# Shaping a nanobody against 7-carboxy-7-deazaguanine synthase

The starting design is a 125-residue nanobody that rests all three CDR loops against a surface of strands and helices on bacterial 7-carboxy-7-deazaguanine synthase.

Target sequence: MTEIKFILSSRPDYDWAKDVIEKYGLTGKIEVLMSAAFEALAPRDLAEWILADRLNVRVQLQLHKYIWSPDTRGV

Starting nanobody: DVQLVESGGGSVQAGGSLRLSCAASGKTFILLGMGWFRQAPGKEREGVAAGYIGGGRTYYADSVKGRFTVSLDNAENTVYLQMNSLKPEDTALYYCAAFSRAGGGGLREELVQYWGQGTQVTVSS

Backbone model:
């Protein structure tokens, strides 16, 4: 099974992705992933938009930021 | 497995026009978009233009804006690149690309799922 992924930087990106998903019925055909683009969109904001719109998509986190900065206290 | 078949490359004098096309075929697949990259000798491959499903979203490199037009036929999984007012610096191997990922921030190689073999465009002065 293949999947499609939207890497979103802004609310307009999210709105575009939502329109594409709805227009083509993608969640009924294939696994749909969304992630917030590093340094452009907070993952919390994306998650709240998805919940408010009740989109049937999976949210994917970018673990690279955590690995690069495992200690926020300035090690 | 998806195959990309490019056509339309060739030689033209500066100021001329060429139209590239690329069709995706193979097993059942869903693509979010298709586009074009190019690589001139001695340079890194760069994104040129892309179109995405749903319409209304396109990307162009600054160096080609106003001269090149990308269009995507979702139903045929075919992307076109109309290249007008060609310059010698547009000489490059042009690669068709297809995406199952999409995002903001421009056209980047890490978004590409499938590549074509490339078609040569040569613009003489």
């Amino acid at each position: 099974m293949t999947e499609i992924k939207f890497i979103l930087s802004s609310r307009p990106d999210y709105d575009w992705a939502k329109d594409v998903i709805e227009k083509y019925g993608l969640t009924g055909k294939i696994e749909v992933l969304m992630s917030a683009a590093f340094e452009a969109l907070a993952p919390r904001d994306l998650a709240e938009w998805i919940l408010a719109d009740r989109l049937n998509v999976r949210v994917q986190l970018q673990l690279h930021k955590y690995i690069w900065s495992p200690d926020t206290r300035g090690v | 497995d998806v195959q990309l078949v490019e056509s339309g490359g060739g030689s033209v004098q500066a100021g001329g026009s060429l139209r590239l096309s690329c069709a995706a075929s193979g097993k059942t697949f869903i693509l979010l978009g298709m586009g074009w990259f190019r690589q001139a000798p001695g340079k890194e491959r760069e994104g040129v233009a892309a179109g995405y499903i749903g319409g209304g979203r396109t990307y162009y490199a600054d160096s080609v804006k106003g001269r090149f037009t990308v269009s995507l036929d979702n139903a045929e999984n075919t992307v076109y690149l109309q290249m007008n007012s060609l310059k010698p610096e547009d000489t490059a191997l042009y690669y068709c690309a297809a995406f199952s990922r999409a995002g903001g921030g421009g056209l980047r190689e890490e978004l590409v799922q499938y590549w074509g073999q490339g078609t040569q465009v040569t613009v003489s002065s």

Numbering runs sequentially along each chain, not by an antibody scheme. In CDR1, binder Ile30 meets the target's own Ile30, while Leu32 lies against target Ile4 and Phe6. In CDR2, Tyr52, Ile53, Gly54 and Arg57 engage the target's helical face of Asp13, Trp16, Val20 and Tyr24. In CDR3, Ser100 and Ala102 pair backbone to backbone with the target strand carrying Lys5 and Ile7.

Every structure and binding effect here is computed, not measured. Each step mutates the best nanobody so far, called the reference.

## 1. Tyr52→Ile, Ile53→Trp, Arg57→Tyr

Tyr52 and Arg57 touch target Trp16, Arg57 also forms a salt bridge with target Asp13, and Ile53 rests on target Val20 and Tyr24. Keep or toss these mutations?

Toss; predicted binding worsens sharply, and no reliable pose emerges. Losing the salt bridge may contribute, but the three effects cannot be separated.

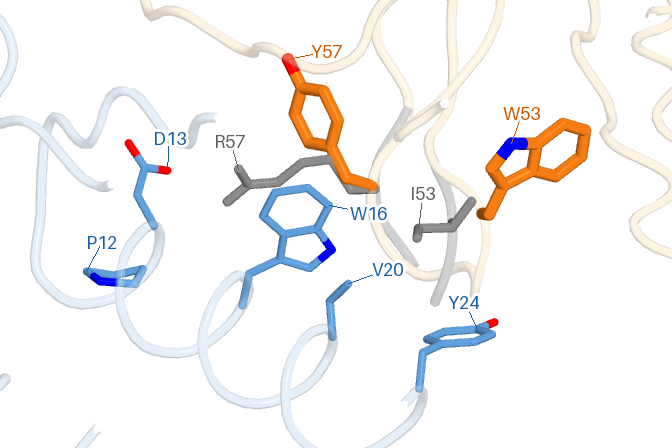
Arg57→Tyr and Ile53→Trp are overlaid on the earlier pose, with old side chains gray, new ones orange, and target residues including Asp13, Trp16 and Tyr24 blue. In every panel, a dashed line is a polar contact in that particular model; the text goes by what most predictions agree on, which may be fewer bonds.

## 2. Ile53→Trp, Gly54→Met, Gly103→Lys

Ile53 covers target Val20 and Tyr24, Gly54's backbone hydrogen-bonds to that tyrosine, and Gly103 grazes target Ile7. Do these mutations undermine what the reference does well?

Yes, they are predicted to undermine it. The nanobody's placement becomes uncertain, perhaps because two bulky neighbors crowd CDR2.

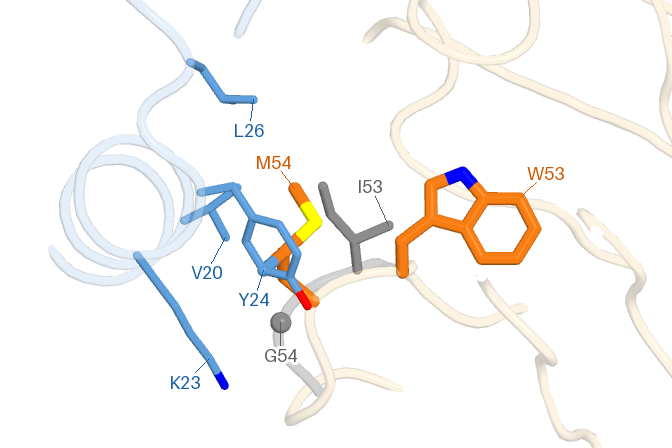
Gly54→Met and Ile53→Trp appear with target Val20, Lys23, Tyr24 and Leu26.

## 3. Leu32→Tyr, Ser100→Arg, Gly104→Arg

Leu32 contacts target Ile4 and Phe6, Ser100 pairs with target Lys5, and Gly104 skims target Ile7, Ser9 and Asp13. Any binding penalty from enlarging all three?

Yes, a large predicted penalty. With no dependable pose, crowding along the target strand is only a guess.

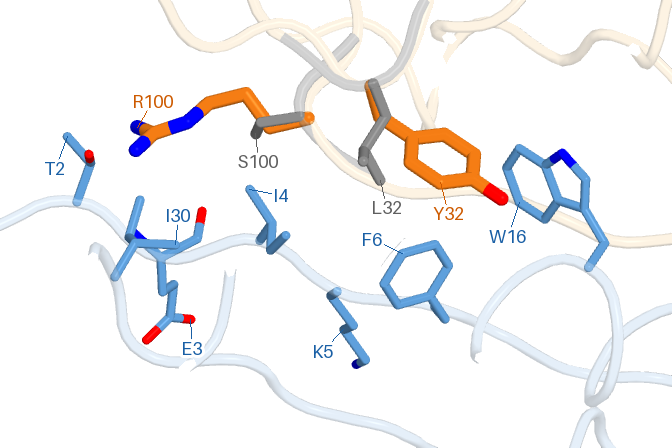
Leu32→Tyr and Ser100→Arg are overlaid on the earlier pose beside target Ile4, Lys5 and Phe6.

## 4. Gly54→Ile

Gly54 bonds to target Tyr24 through its backbone. How is binding affected by isoleucine here?

Negatively, the prediction says, and the complex is left unresolved. Glycine may allow a close approach or loop shape that a branched side chain hinders.

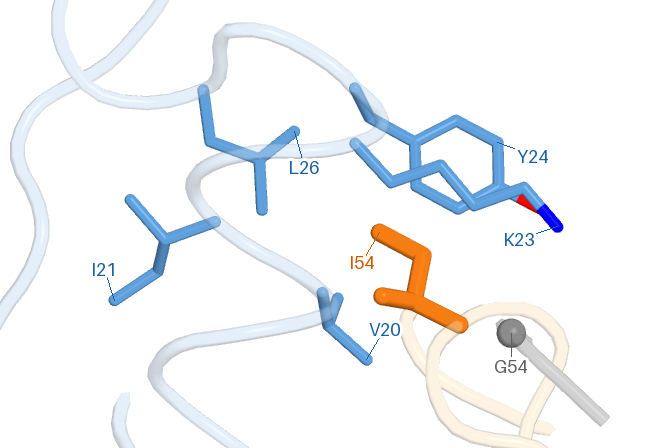
Gly54→Ile is overlaid on the earlier pose near target Val20, Lys23 and Tyr24.

## 5. Leu32→Phe

Leu32 nestles against target Ile4 and Phe6. Tighter or looser binding with phenylalanine?

Much looser, as modelled, with no trustworthy placement. Both residues are hydrophobic, so the ring's size or shape is the likely problem. Tyrosine may have hurt similarly in step 3.

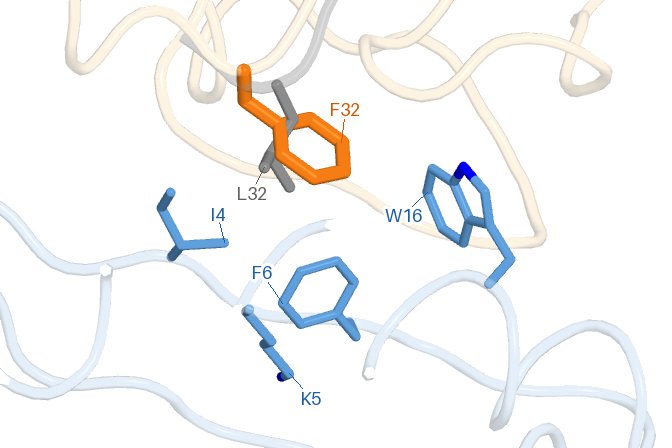
Leu32→Phe appears with target Ile4, Lys5, Phe6 and Trp16.

## 6. Arg101→Glu, Ala102→Val, Gly104→Leu

Arg101 brushes target Lys5, and Gly104 skims target Ile7, Ser9 and Asp13. Ala102 pairs with the target strand and touches Trp16. Would this variant be a stronger or weaker candidate?

Weaker, it seems from the prediction. No clear pose forms, so contacts cannot identify the culprit.

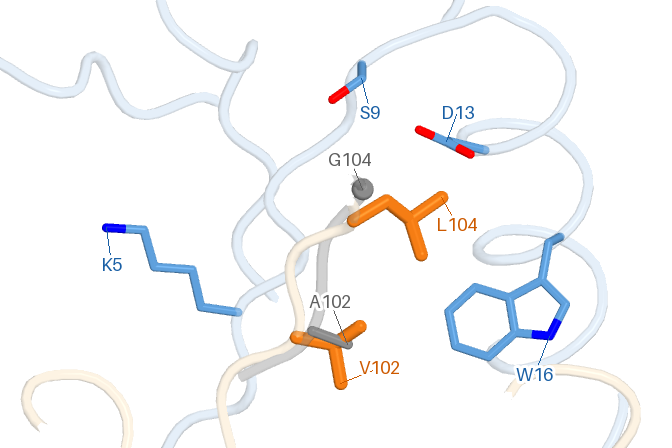
Ala102→Val and Gly104→Leu appear with target Lys5, Ser9, Asp13 and Trp16.

## 7. Arg101→Thr

Arg101 makes only glancing contact with target Lys5. Keep or toss threonine?

Either; predicted binding is about the same, and the reference stays. Thr101 lies against target Lys5 and Ile7 without evident benefit, while arginine's positive charge appears dispensable.

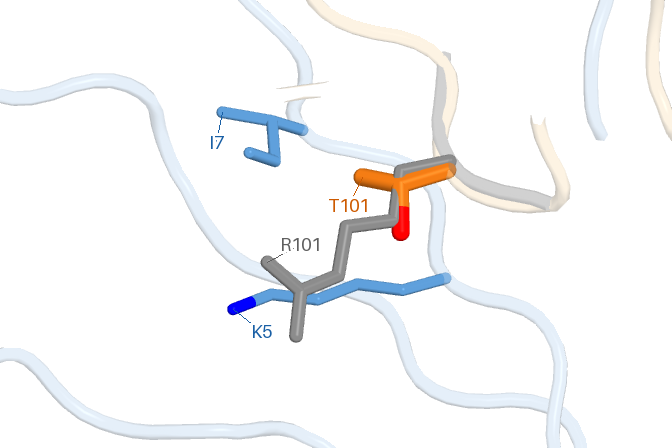
Arg101→Thr is shown beside target Lys5 and Ile7.

## 8. Ile53→Arg

Ile53 makes hydrophobic contact with target Val20 and Tyr24. Does arginine undermine the reference?

No, it builds on it: predicted binding improves, and this becomes the reference. Arg53 still touches Tyr24, plausibly through its long aliphatic stem, and its backbone bonds to target Trp16.

Gly54 loses its bond to Tyr24, but Phe29 now meets target Ile30, Ser100 bonds to the backbone of target Glu3, and Arg101 settles on target Lys5. The gain may reflect a shift across the whole interface.

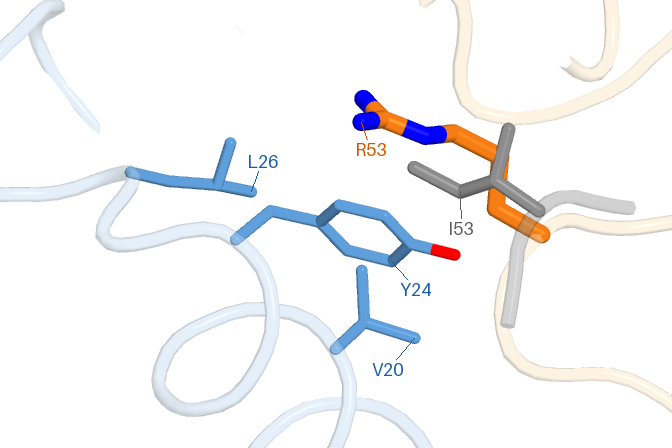
Ile53→Arg appears with target Val20, Tyr24 and Leu26.

## 9. Lys27→Ser, Arg53→Leu, Arg57→Tyr

Lys27 grazes target Thr2, Arg53 engages target Trp16 and Tyr24, and Arg57 holds target Asp13 and Trp16. Tighter or looser binding after these mutations?

Far looser, by prediction, with no settled pose. Arg57→Tyr also featured in step 1, which casts suspicion on losing the salt bridge without isolating it.

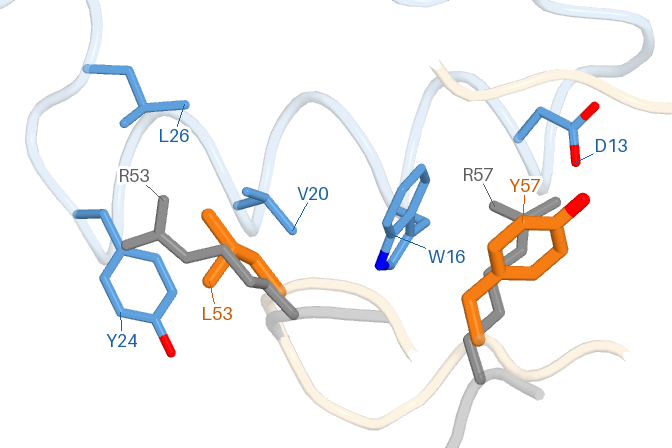
Arg53→Leu and Arg57→Tyr appear with target Asp13, Trp16, Val20 and Tyr24.

## 10. Gly103→Asp

Gly103 lightly touches target Ile7, Asp13 and Trp16. How is binding affected by aspartate?

Negatively, in the model, although Asp103 gains firmer contact with Ile7. In this version of the loop, lost flexibility or a negative charge near Asp13 may outweigh that contact.

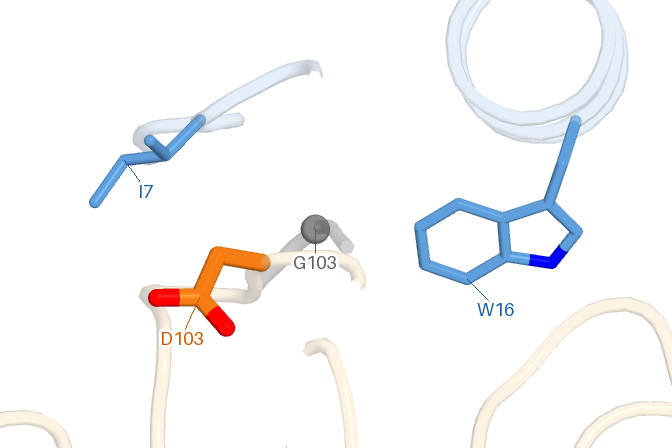
Gly103→Asp is shown beside target Ile7 and Trp16.

## 11. Gly103→Asp, Gly104→Leu, Gln113→His

Gly103 skims target Ile7, Asp13 and Trp16. In this reference, Gly104's backbone bonds to Ile7 and Asp13, while Gln113 has no lasting contact. Any binding penalty from replacing all three?

None; it is a predicted bonus, and all three carry forward. Asp103 rests on target Ile7, Leu104 covers target Asp13 and Trp16, and His113 reaches target Met1. Binder Ile30 and Ser100 also meet Met1, though Ser100 loses its bond to target Glu3.

Since Asp103 alone hurt, the gain probably depends on Leu104, His113 or both. Leucine would suit Trp16's broad nonpolar ring.

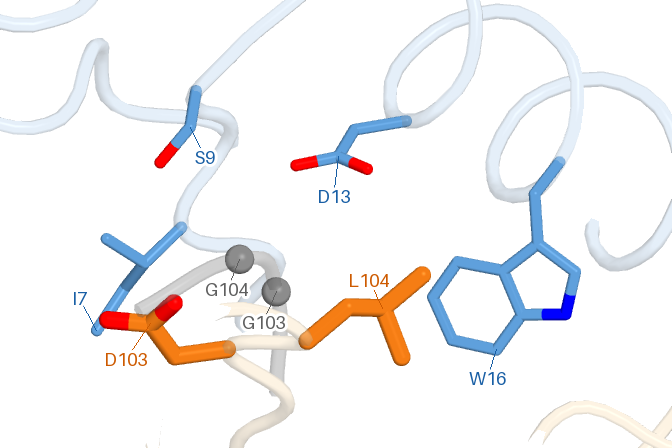
Gly104→Leu and Gly103→Asp appear with target Ile7, Ser9, Asp13 and Trp16.

## 12. Ile30→Asp, Ala102→Met, Glu110→Trp

Binder Ile30 touches target Met1 and Ile30, Ala102 engages target Lys5, Ile7 and Trp16, and Glu110 has no regular partner. Is this variant a stronger or weaker candidate?

Much weaker, the prediction suggests, and its position is unclear. Charge at a hydrophobic contact or excess length at 102 could be responsible.

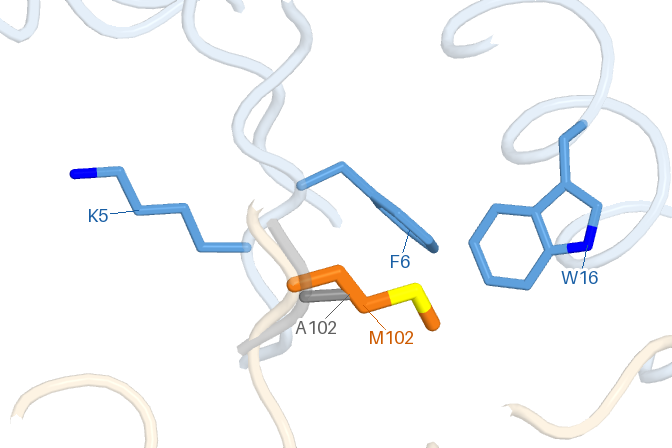
Ala102→Met is shown with target Lys5, Phe6 and Trp16.

## 13. Phe29→Gln

Phe29 leans on target Lys29 and Ile30. Keep or toss glutamine?

Toss; computed binding worsens. Gln29 makes no lasting contact, and Ser100 loses target Met1. A polar amide probably cannot replace the ring's nonpolar packing in this reference.

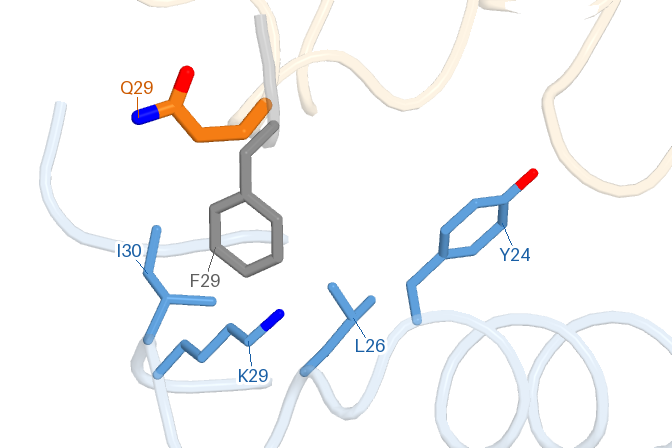
Phe29→Gln appears with target Tyr24, Leu26, Lys29 and Ile30.

## 14. Leu32→Phe, Arg101→Phe, Asp103→Trp

Leu32 contacts target Ile4 and Phe6, Arg101 meets target Lys5, and Asp103 meets target Ile7. Do three aromatic replacements undermine the reference?

Yes, severely, according to a prediction that yields no convincing pose. Leu32→Phe was damaging alone in step 5 and may be explanation enough.

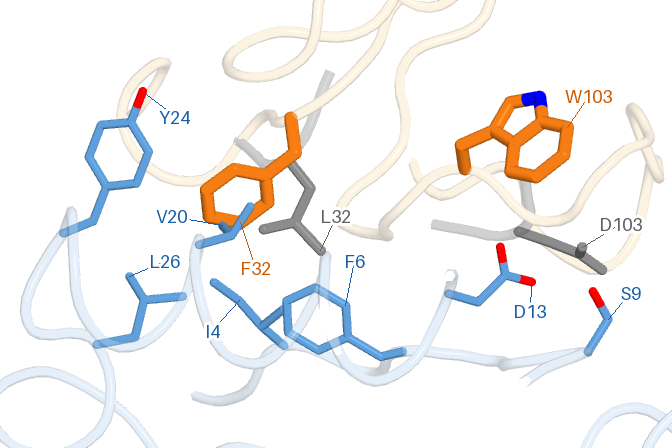
Leu32→Phe and Asp103→Trp appear with target residues including Ile4, Phe6, Ser9 and Asp13.

## 15. Leu31→Ile, Arg53→Ile, Ala102→Val

Leu31 has no stable contact, Arg53 engages target Trp16 and Tyr24, and Ala102 pairs with target Lys5 and Ile7 while touching Trp16. Tighter or looser binding after these mutations?

Tighter, as modelled, making this the reference. Ile31 stays disengaged, and Val102 keeps alanine's contacts. Ile53 again covers target Val20 and Tyr24, and Gly54 regains its bond to Tyr24. Binder Ile30 trades target Met1 for Lys29.

Valine favors strand geometry and may fill the space beside Trp16 better, though its contribution is not isolated. With Val102 and Leu104 both accepted, Glu101 becomes the suspect in step 6, albeit in a different background.

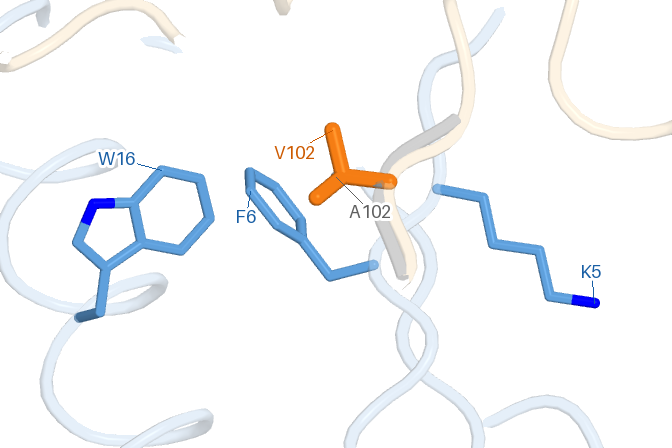
Ala102→Val is shown with target Lys5, Phe6 and Trp16.

## 16. Ile30→Ser, Val102→Ala, Asp103→Leu

Binder Ile30 touches target Ile4, Lys29 and Ile30. Val102 engages the target strand and Trp16, and Asp103 meets target Ile7. How is binding affected?

Very negatively, by prediction. Ser30 only grazes the target, Ala102 keeps its backbone bonds but loses Trp16, and Leu103 still touches Ile7. Phe29 picks up target Ile30, while Ser100 loses target Met1. Reduced hydrophobic packing at 30 and 102 is a plausible cause.

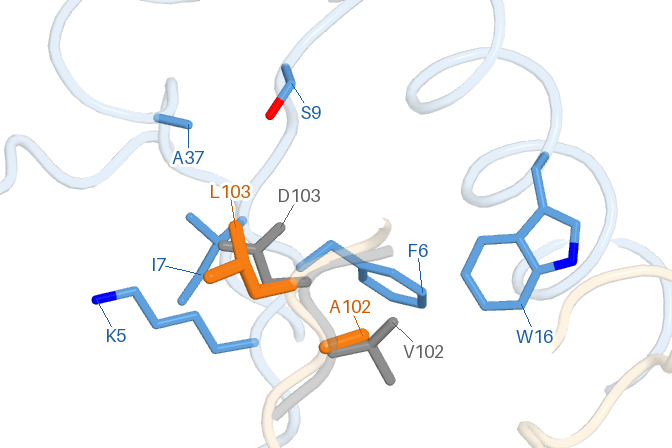
Val102→Ala and Asp103→Leu appear with target Lys5, Phe6, Ile7 and Trp16.

## 17. Phe29→Ile

In the current reference, Phe29 has no persistent target contact. Any binding penalty from isoleucine?

None predicted, and no bonus either, so the reference stays. Ile29 is equally disengaged; unlike in step 13, there seems to be little packing to lose.

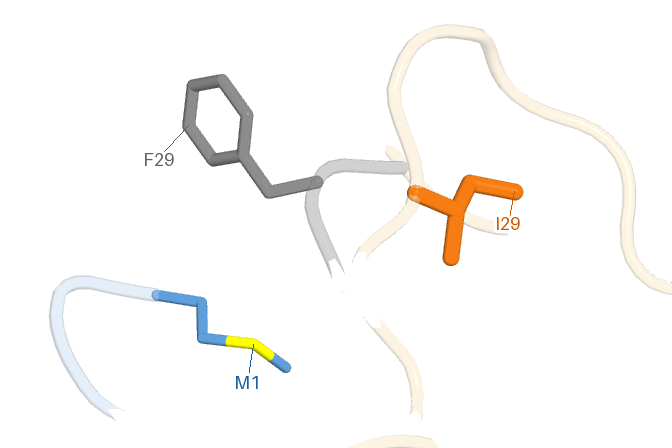
Phe29→Ile is shown with target Met1.

## 18. Gly54→His, Asp103→Lys, Leu104→Gly

Gly54 bonds to target Tyr24, Asp103 touches target Ile7, and Leu104 covers target Asp13 and Trp16. Would this variant be a stronger or weaker candidate?

Far weaker, it seems from the model. His54 contacts target Trp16, Asp19 and Val20, with a backbone bond to Trp16, and Ile53 takes over the Tyr24 bond. Lys103 retains Ile7, but Gly104 merely skims the surface. Losing leucine's packing, glycine's freedom at 54, or both may outweigh the new contacts.

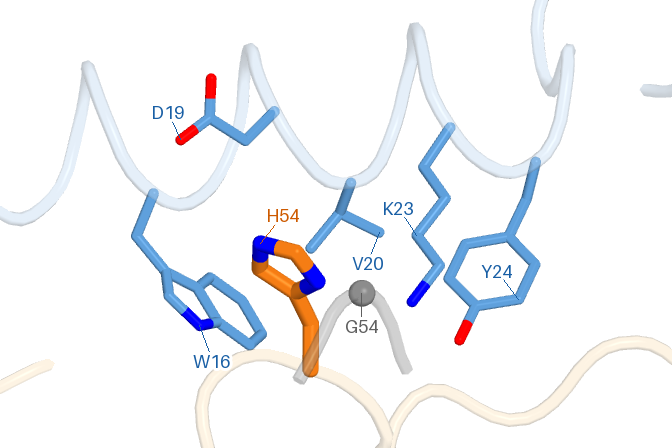
Gly54→His appears with target Trp16, Asp19, Val20 and Tyr24.

## What this target wants

The best design comes from step 15, with a confidently modelled interface and far better predicted binding than the start. It carries Leu31→Ile, Ala102→Val, Gly103→Asp, Gly104→Leu and Gln113→His.

Final nanobody: DVQLVESGGGSVQAGGSLRLSCAASGKTFIILGMGWFRQAPGKEREGVAAGYIGGGRTYYADSVKGRFTVSLDNAENTVYLQMNSLKPEDTALYYCAAFSRVDLGGLREELVHYWGQGTQVTVSS

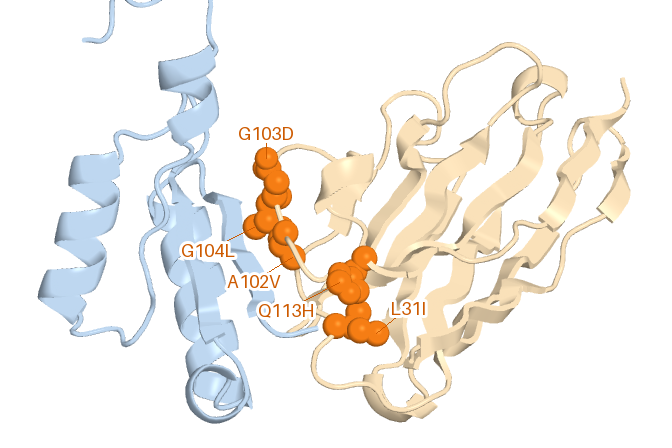
The final complex shows the target in pale blue and the binder in pale orange, with side chains that differ from the start as orange spheres.

The predictions favor a CDR3 whose backbone at 100 and 102 pairs with the target strand at Lys5 and Ile7, with medium-sized hydrophobic side chains, Val102 and Leu104, against target Trp16. His113 reaches target Met1, and Asp103 meets Ile7, though these four residues succeeded only in combinations. Position 101 accepts arginine or threonine.

In CDR1, they favor aliphatic Ile30 and Leu32 against target Ile4, Phe6 and Ile30. In CDR2, they favor retaining Tyr52 on target Trp16, isoleucine or arginine at 53 against target Tyr24, glycine at 54, and Arg57's salt bridge to target Asp13.

They disfavor aromatic rings at 32, bulky residues at 54, aspartate at 103 on its own, and glutamine at 29 when phenylalanine there touches the target. Polar residues at 30 and tyrosine at 57 also look worth avoiding, although that evidence comes only from combined mutations.